Q: The target is a bacterial nuclease, or possibly one domain of it, and the binder is an antibody Fv.

Target sequence: MKKIVLTLLSLLILGTSAAQAETVVFNPNSKIYHKLSCHSAQICKVCIKIDKQEAIKRGGRPCKKCGG

Starting antibody: VH: QVQLQESGPGLVKPSETLSLTCTVSGGSINSRNVGWGWIRQPPGKGLEWIGSIYYGERTLYNPSLKSRVTISVDTSKNQFSLKMNSMTAADTAVYYCARADAIEDDDDDDPNPYTFHYWGQGTLVTVSS VL: QSALTQPPSVSGAPGQRVAISCTGSSANSGAGLDVHWYQQLPRTAPKLLIYGNKKRASGVPDRFSGSQSGTSASLVITGLQPEDEADYFCQSWDSNTRRDVFGTGTKVTVL

Predicted starting complex, target first:
Amino acid sequence: MKKIVLTLLSLLILGTSAAQAETVVFNPNSKIYHKLSCHSAQICKVCIKIDKQEAIKRGGRPCKKCGG
Amino acid sequence: QVQLQESGPGLVKPSETLSLTCTVSGGSINSRNVGWGWIRQPPGKGLEWIGSIYYGERTLYNPSLKSRVTISVDTSKNQFSLKMNSMTAADTAVYYCARADAIEDDDDDDPNPYTFHYWGQGTLVTVSS
Amino acid sequence: QSALTQPPSVSGAPGQRVAISCTGSSANSGAGLDVHWYQQLPRTAPKLLIYGNKKRASGVPDRFSGSQSGTSASLVITGLQPEDEADYFCQSWDSNTRRDVFGTGTKVTVL
Repeated sequence: MKKIVLTLLSLLILGTSAAQAETVVFNPNSKIYHKLSCHSAQICKVCIKIDKQEAIKRGGRPCKKCGG
Repeated sequence: QVQLQESGPGLVKPSETLSLTCTVSGGSINSRNVGWGWIRQPPGKGLEWIGSIYYGERTLYNPSLKSRVTISVDTSKNQFSLKMNSMTAADTAVYYCARADAIEDDDDDDPNPYTFHYWGQGTLVTVSS
Repeated sequence: QSALTQPPSVSGAPGQRVAISCTGSSANSGAGLDVHWYQQLPRTAPKLLIYGNKKRASGVPDRFSGSQSGTSASLVITGLQPEDEADYFCQSWDSNTRRDVFGTGTKVTVL
């Protein structure tokens, strides 16, 4: 009984990952997304605030300086 | 080399609409990493940004002028245009068109900010009865 | 509204150094954003000199330099030449009001 319970608990732990909503600053022209605090985001004239998963869905890539 | 040339009327009556066109040569107006701006300068005074248009027809307007300004692109003629409604004597200025280049960083950063690298020669627009 | 304030005029003799300040309010963008500088010779269009606070545009002599600290930016001209007599404008993006802002302009006079 104890071994079976440990096996089931291990599977449940590995299977849980919740998607977190995260707002990024996304340049729809270059397809680069930034953290809100990124200097490049603060000077970006064409950028929009959207969900990170939506930016990725639109072909987005993370900014190399801030990590997106 | 990229060259820009403004064209349009030099004289506009009060309350009428200004219509200016900027013709671009030596490069495509539909480039992804450039913007196209209008800037004006009243005689003897400073520069005022009117607005810009970017790839995908994304427009930005000076909030103080936004209610009466429209900027558009005609890719078939390699031109972009300014319309400004309800002109007054205060709108008398030299009007410049300009190309804003996005500058890429060494770290493959986002091509931003857009800085005005190429300017037309300017055209004087006088608003008078 | 946001403003970038410059002295109305500065002057120097040939060979001297002049500096032009560009100051934004502490409540506005300008202070933490990149500043660009343009030269406007009489009866001509503006020409980009400096972008990103300190990077010289192609073909601009190294006697032109820029810097930024806090809410202020500076354009420095060393070895002042007669052809440097012009109006100079700073420019920055105001992310709060979402507009390009030009400075009030500085006339440089070569004595």

Where does the antibody sit?

A: With each chain numbered sequentially, it covers target N27 to H34 and H39 to V46. Heavy D110 hydrogen-bonds to target N27, S30 and H34, while both antibody chains surround target K45. All structures and outcomes here come from computation, and none is measured.

Q: Is predicted binding enhanced by the variant heavy D106E/Y114K with light D34N?

A: No, essentially unaltered. In CDR-H3, heavy K114 keeps the backbone hydrogen bond to target K45, and heavy E106 gains one to target K65. Light N34 loses the aspartate's bond to target H39, so gains and losses may cancel. The start remains the baseline, the best design so far, on which each variant is built.

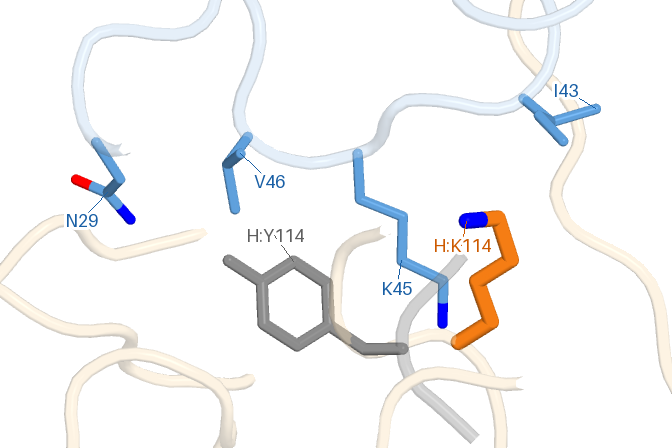
Heavy Y114K, with the old side chain gray, the new one orange, and target N29, I43, K45 and V46 blue. Only one of the repeated predictions is pictured each time, with dashes for its possible hydrogen bonds; the discussion ignores those that don't recur across predictions.

Q: True or false: heavy Y54F/D108E changes predicted binding very little.

A: False; it improves, and this becomes the baseline. Heavy F54 in CDR-H2 rests against target K45 and V46 as the tyrosine did. Heavy E108, one carbon longer than the previously unengaged aspartate, hydrogen-bonds to target S40, and heavy D109 gains a salt bridge to target R61. Added reach is a plausible cause, though the mutations come together.

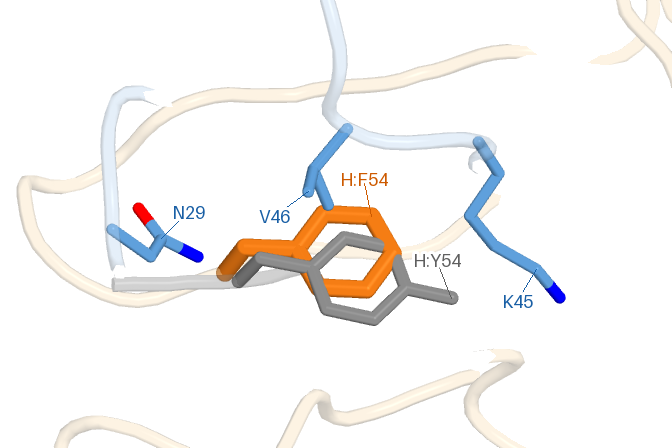
Heavy Y54F beside target N29, K45 and V46.

Q: With heavy P113F and light S95R, would you expect a stronger or weaker binder?

A: Weaker, by prediction, so both are dropped. Glancing contacts become fuller ones, heavy F113 against target I43 and light R95 against target Q42, which leaves the decline unexplained.

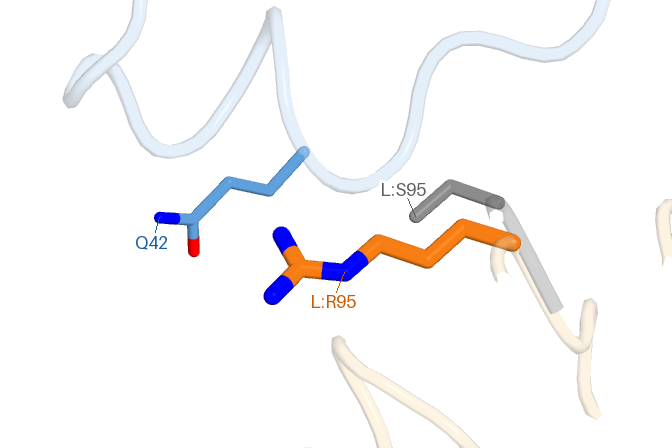
Light S95R beside target Q42.

Q: Does heavy E104Y/D106E/D107E/P111I enhance modelled binding?

A: Yes, and all four CDR-H3 mutations carry forward. Heavy E107 turns a marginal contact with target K65 into a salt bridge. Heavy I111 makes a backbone hydrogen bond to target N27, perhaps because replacing proline frees the backbone. Heavy positions 104 and 106 have no lasting contact before or after, but credit cannot be divided.

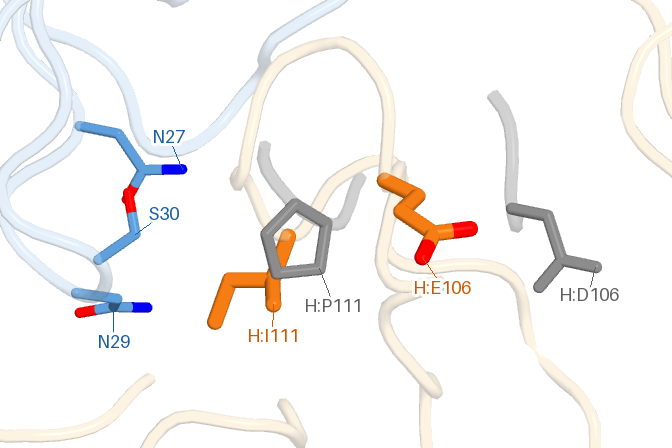
Heavy P111I/D106E, shown with target N27, N29 and S30.

Q: True or false: heavy R32L with light G30F/W93D makes little difference to computed binding.

A: False; it deteriorates sharply. Light D93 in CDR-L3 forms a salt bridge with target K45 but gives up tryptophan's broad packing against target I43 and K45. Heavy L32 in CDR-H1 loses arginine's hydrogen bonds to the backbone of target P28 and N29, and light F30 finds no partner. The new charge pair seems a poor exchange.

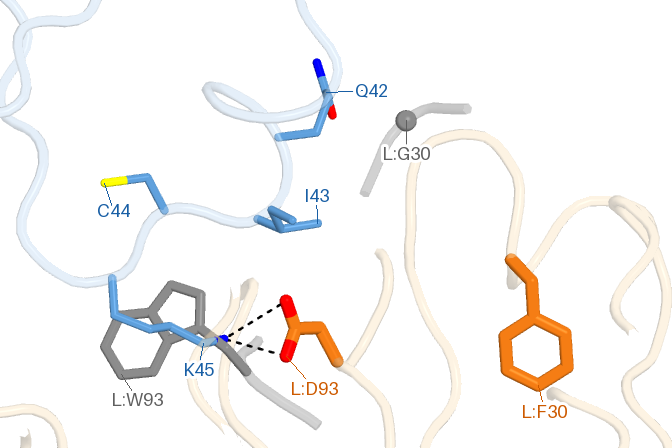
Light W93D/G30F, shown with target Q42, I43, C44 and K45.

Q: Would heavy F54Y/E108D/I111D with light S29I give a stronger or weaker binder?

A: A much weaker one is predicted, and the pose moves. Shortening heavy E108 removes its contacts with target S40, C63 and K65. Heavy D111 bonds to target S40 instead of N27, and heavy E107 loses its salt bridge. Heavy Y54 packs as before and light I29 is unengaged, so the disturbed CDR-H3 is the likelier cause.

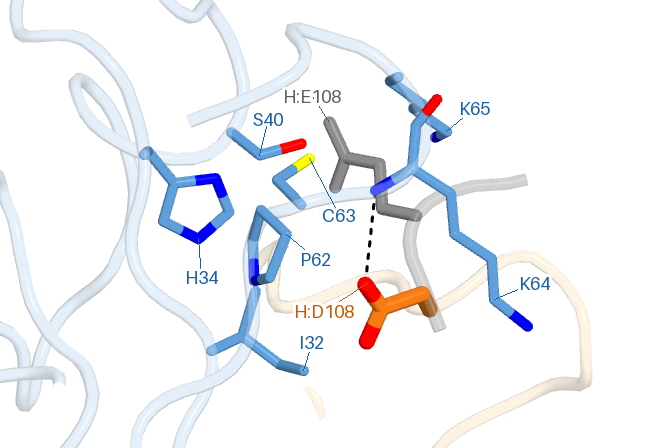
Heavy E108D, shown with target H34, S40, C63 and K65.

Q: Is predicted binding enhanced by heavy N112K with light G30A?

A: No, greatly diminished. In the baseline, heavy N112 bonds to the backbone of target S40 and lies against target C44, while light G30 grazes target Q42. A long, charged lysine may not fit there, but the variant cannot be placed reliably, so its contacts are unknown.

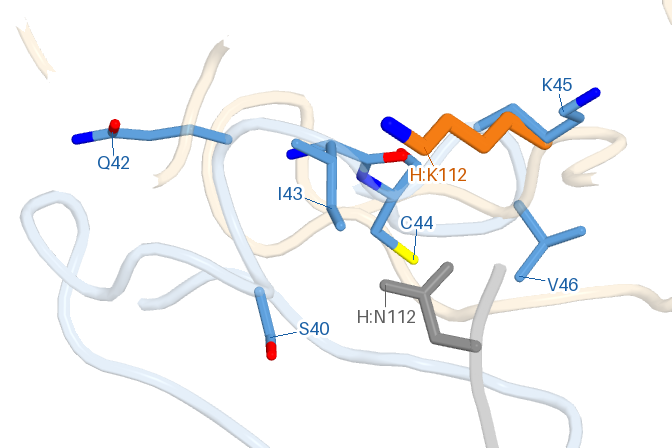
Heavy N112K laid onto the baseline pose, with target S40, I43 and C44.

Q: True or false: compared with the baseline, heavy G56E/Y114E changes modelled binding very little.

A: False; it improves, and both are kept. Heavy E114 loses tyrosine's bond to target N29 and packs against target I43 instead of K45 and V46. Its backbone bond to target K45 survives, as it does with lysine, suggesting the ring is dispensable. Heavy position 56 stays out of contact, though extra negative charge may suit this lysine-rich target.

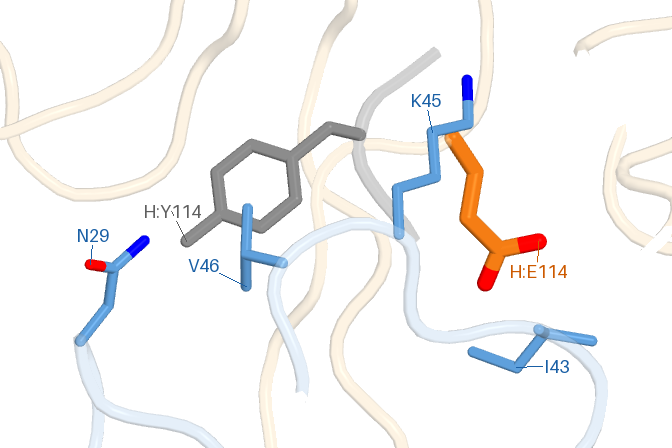
Heavy Y114E beside target N29, I43, K45 and V46.

Q: If heavy F54D and light S95G/R98G were made, would you call the result stronger or weaker?

A: Far weaker in the prediction, with no dependable pose. The mutations remove the heavy F54 ring from target K45 and V46, the light R98 bond to the backbone of target K45, and the light S95 contact with target Q42. Stripping the surroundings of that lysine probably does the harm.

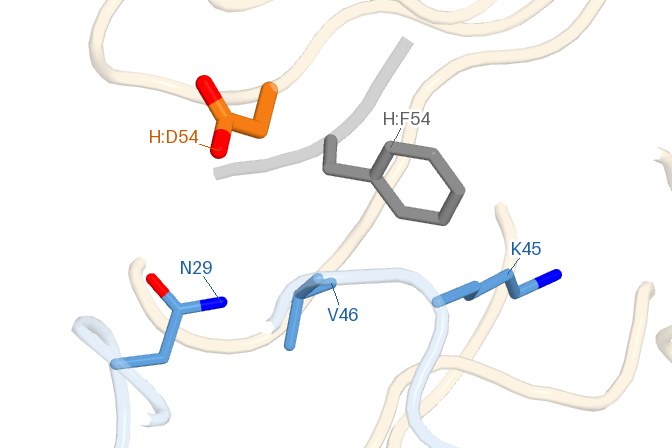
Heavy F54D, shown with target N29, K45 and V46.

Q: Does heavy F54L/N112I with light N28D enhance computed binding?

A: No, it falls steeply, and the pose is uncertain. In this baseline, heavy N112 hydrogen-bonds to target N27, which an isoleucine side chain cannot do, and heavy F54 offers target K45 and V46 a flat face that leucine lacks. Either loss could matter; light N28 has no regular contact to lose.

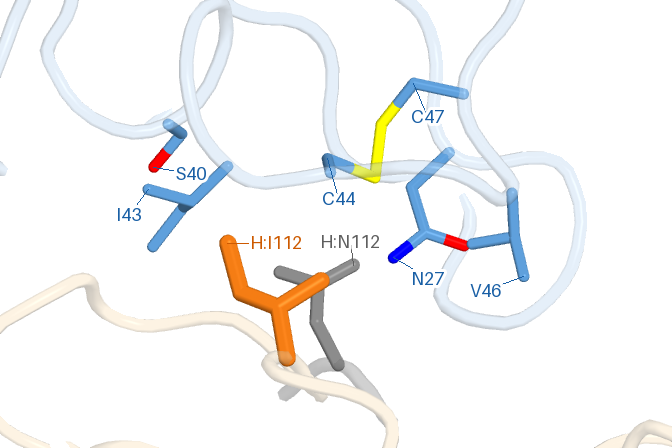
Heavy N112I, shown with target N27, I43 and C44.

Q: True or false: heavy R58H with light D34Y/R98I leaves predicted binding nearly unchanged.

A: False; it deteriorates badly. Light Y34 in CDR-L1 leans on target H39 and I43 but loses the hydrogen bond to that histidine. Light I98 loses the bond to the backbone of target K45, heavy H58 leaves target P28, and heavy E107 parts from target K65. Bulk apparently cannot replace these polar links.

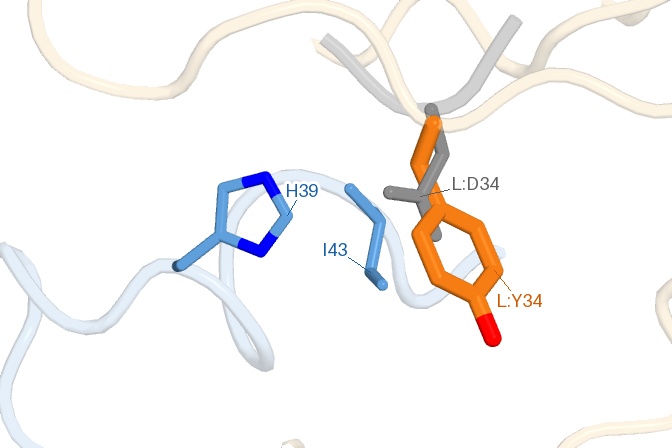
Light D34Y beside target H39 and I43.

Q: Would heavy F54Y/P113F with light T97L make a stronger or weaker binder?

A: Stronger, as modelled, and it becomes the baseline. The pose shifts, and where proline only brushed the surface, heavy F113 packs against target N29 and V46 and makes a backbone bond to target K45. Heavy Y54 keeps its packing, light position 97 stays unengaged, and heavy E108 gains a bond to target H39 as heavy E107 loses its salt bridge. Heavy P113F also appears in an earlier losing variant, so its value may depend on its neighbours.

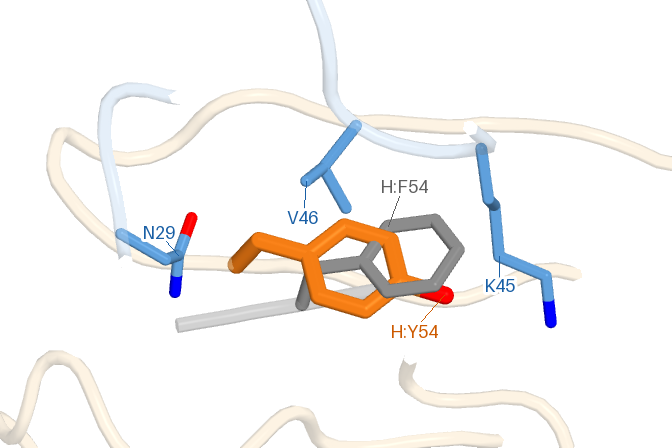
Heavy F54Y beside target N29, K45 and V46.

Q: Is modelled binding enhanced by heavy E106M/E107K/D110Y with light S95R?

A: No, severely diminished, and no trustworthy pose emerges. Heavy D110 hydrogen-bonds to target N27, S30 and H34 and sits against target I32, whereas the other three positions only skim the target. Crowding that polar pocket with tyrosine is the leading suspect, though heavy K107 might also repel target K65.

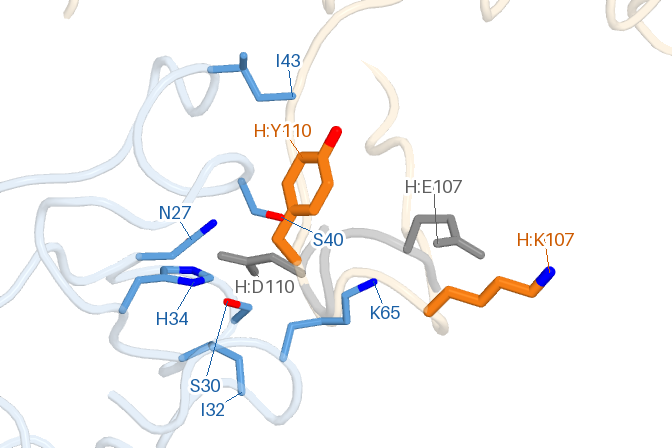
Heavy D110Y/E107K, shown with target N27, S30, H34 and K65.

Q: True or false: heavy R32N/D110Y hardly alters computed binding.

A: False; it deteriorates greatly, again without a reliable pose. This adds to the suspicion that the pocket needs a small carboxylate. However, heavy R32, which bonds to target N29 and packs against target K31, is replaced too.

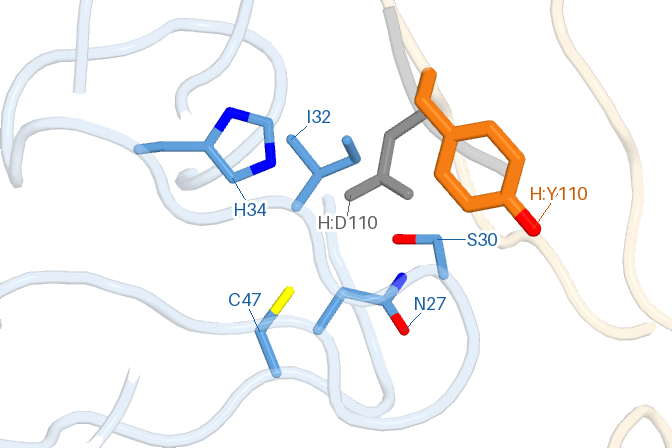
Heavy D110Y, shown with target N27, S30, I32 and H34.

Q: If heavy V34T/R58Y/E108N were made, would the binder be stronger or weaker?

A: Neither; predicted binding is comparable, and the baseline stays. Heavy N108 keeps hydrogen bonds to target S40 but lets go of target H39 and I43. Heavy Y58 trades arginine's hydrogen bonds for packing against target V46 and I48, and heavy position 34 is peripheral. Bonding to target S40 may matter more than carrying a charge there.

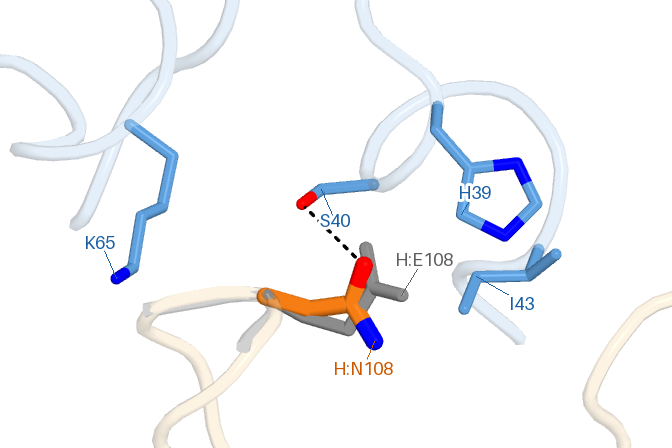
Heavy E108N, shown with target H39, S40, I43 and K65.

Q: Does heavy Y54F/E108D/F113P enhance predicted binding?

A: No, it is diminished. Heavy D108 still bonds to target H39 and S40 but loses glutamate's packing and backbone bonds. Heavy P113 gives up the packing against target N29 and V46 and the bond to target K45. Heavy F54 packs like tyrosine, so the CDR-H3 losses probably dominate.

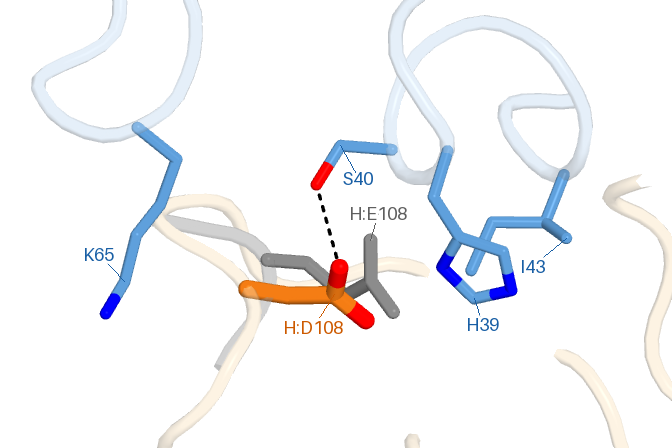
Heavy E108D, shown with target H39, S40, I43 and K65.

Q: True or false: heavy Y54L/E107N with light W93F changes modelled binding very little.

A: False; it deteriorates steeply, leaving the pose unresolved. Light W93 packs against target K45 and bonds to the backbone of target I43, and phenylalanine lacks its ring NH donor. Heavy Y54L removes the other ring beside target K45, while heavy E107 has only a faint contact with target K65 to lose. Either aromatic mutation could be responsible.

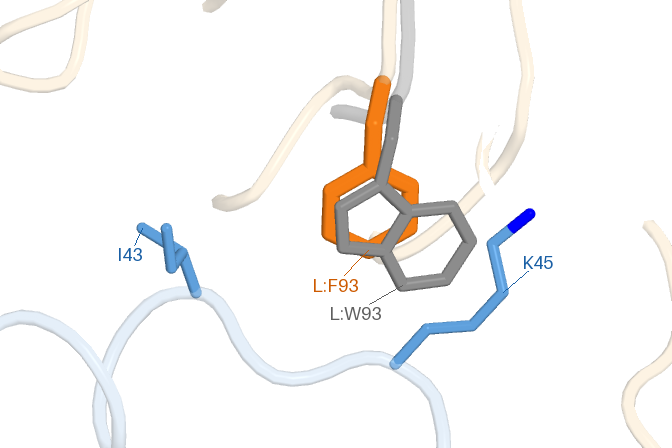
Light W93F laid onto the baseline pose, with target I43 and K45.

Q: Which design is best overall?

A: The one carrying heavy G56E/E104Y/D106E/D107E/D108E/P111I/P113F/Y114E and light T97L, with heavy position 54 back at tyrosine. It is predicted to bind far better than the start, with a confidently modelled interface.

Final antibody: VH: QVQLQESGPGLVKPSETLSLTCTVSGGSINSRNVGWGWIRQPPGKGLEWIGSIYYEERTLYNPSLKSRVTISVDTSKNQFSLKMNSMTAADTAVYYCARADAIYDEEEDDINFETFHYWGQGTLVTVSS VL: QSALTQPPSVSGAPGQRVAISCTGSSANSGAGLDVHWYQQLPRTAPKLLIYGNKKRASGVPDRFSGSQSGTSASLVITGLQPEDEADYFCQSWDSNLRRDVFGTGTKVTVL

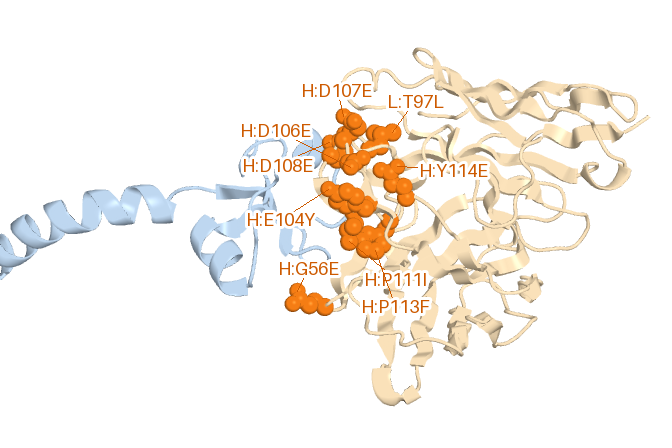
The final complex, with the target pale blue, the binder pale orange, and side chains that differ from the start as orange spheres.

Q: What does this target want from a binder?

A: The predictions favor enclosing target K45 with an aromatic ring at heavy 54, packing from heavy L60 and light W93, a hydrogen bond from light R98 and a salt bridge from light D100. In CDR-H3, they favor compact heavy D110 for target N27, S30 and H34, longer heavy E108 for target H39 and S40, and heavy D109 for target R61. Heavy I111 and, in this setting, heavy F113 add backbone bonds and packing, while heavy R32 holds target N29. Heavy 114 accepts either charge.

They disfavor tyrosine at heavy 110, aspartate at heavy 108, lysine or isoleucine in place of heavy N112, and removing the rings or hydrogen-bond donors around target K45. Since every variant combines mutations, each preference remains an inference.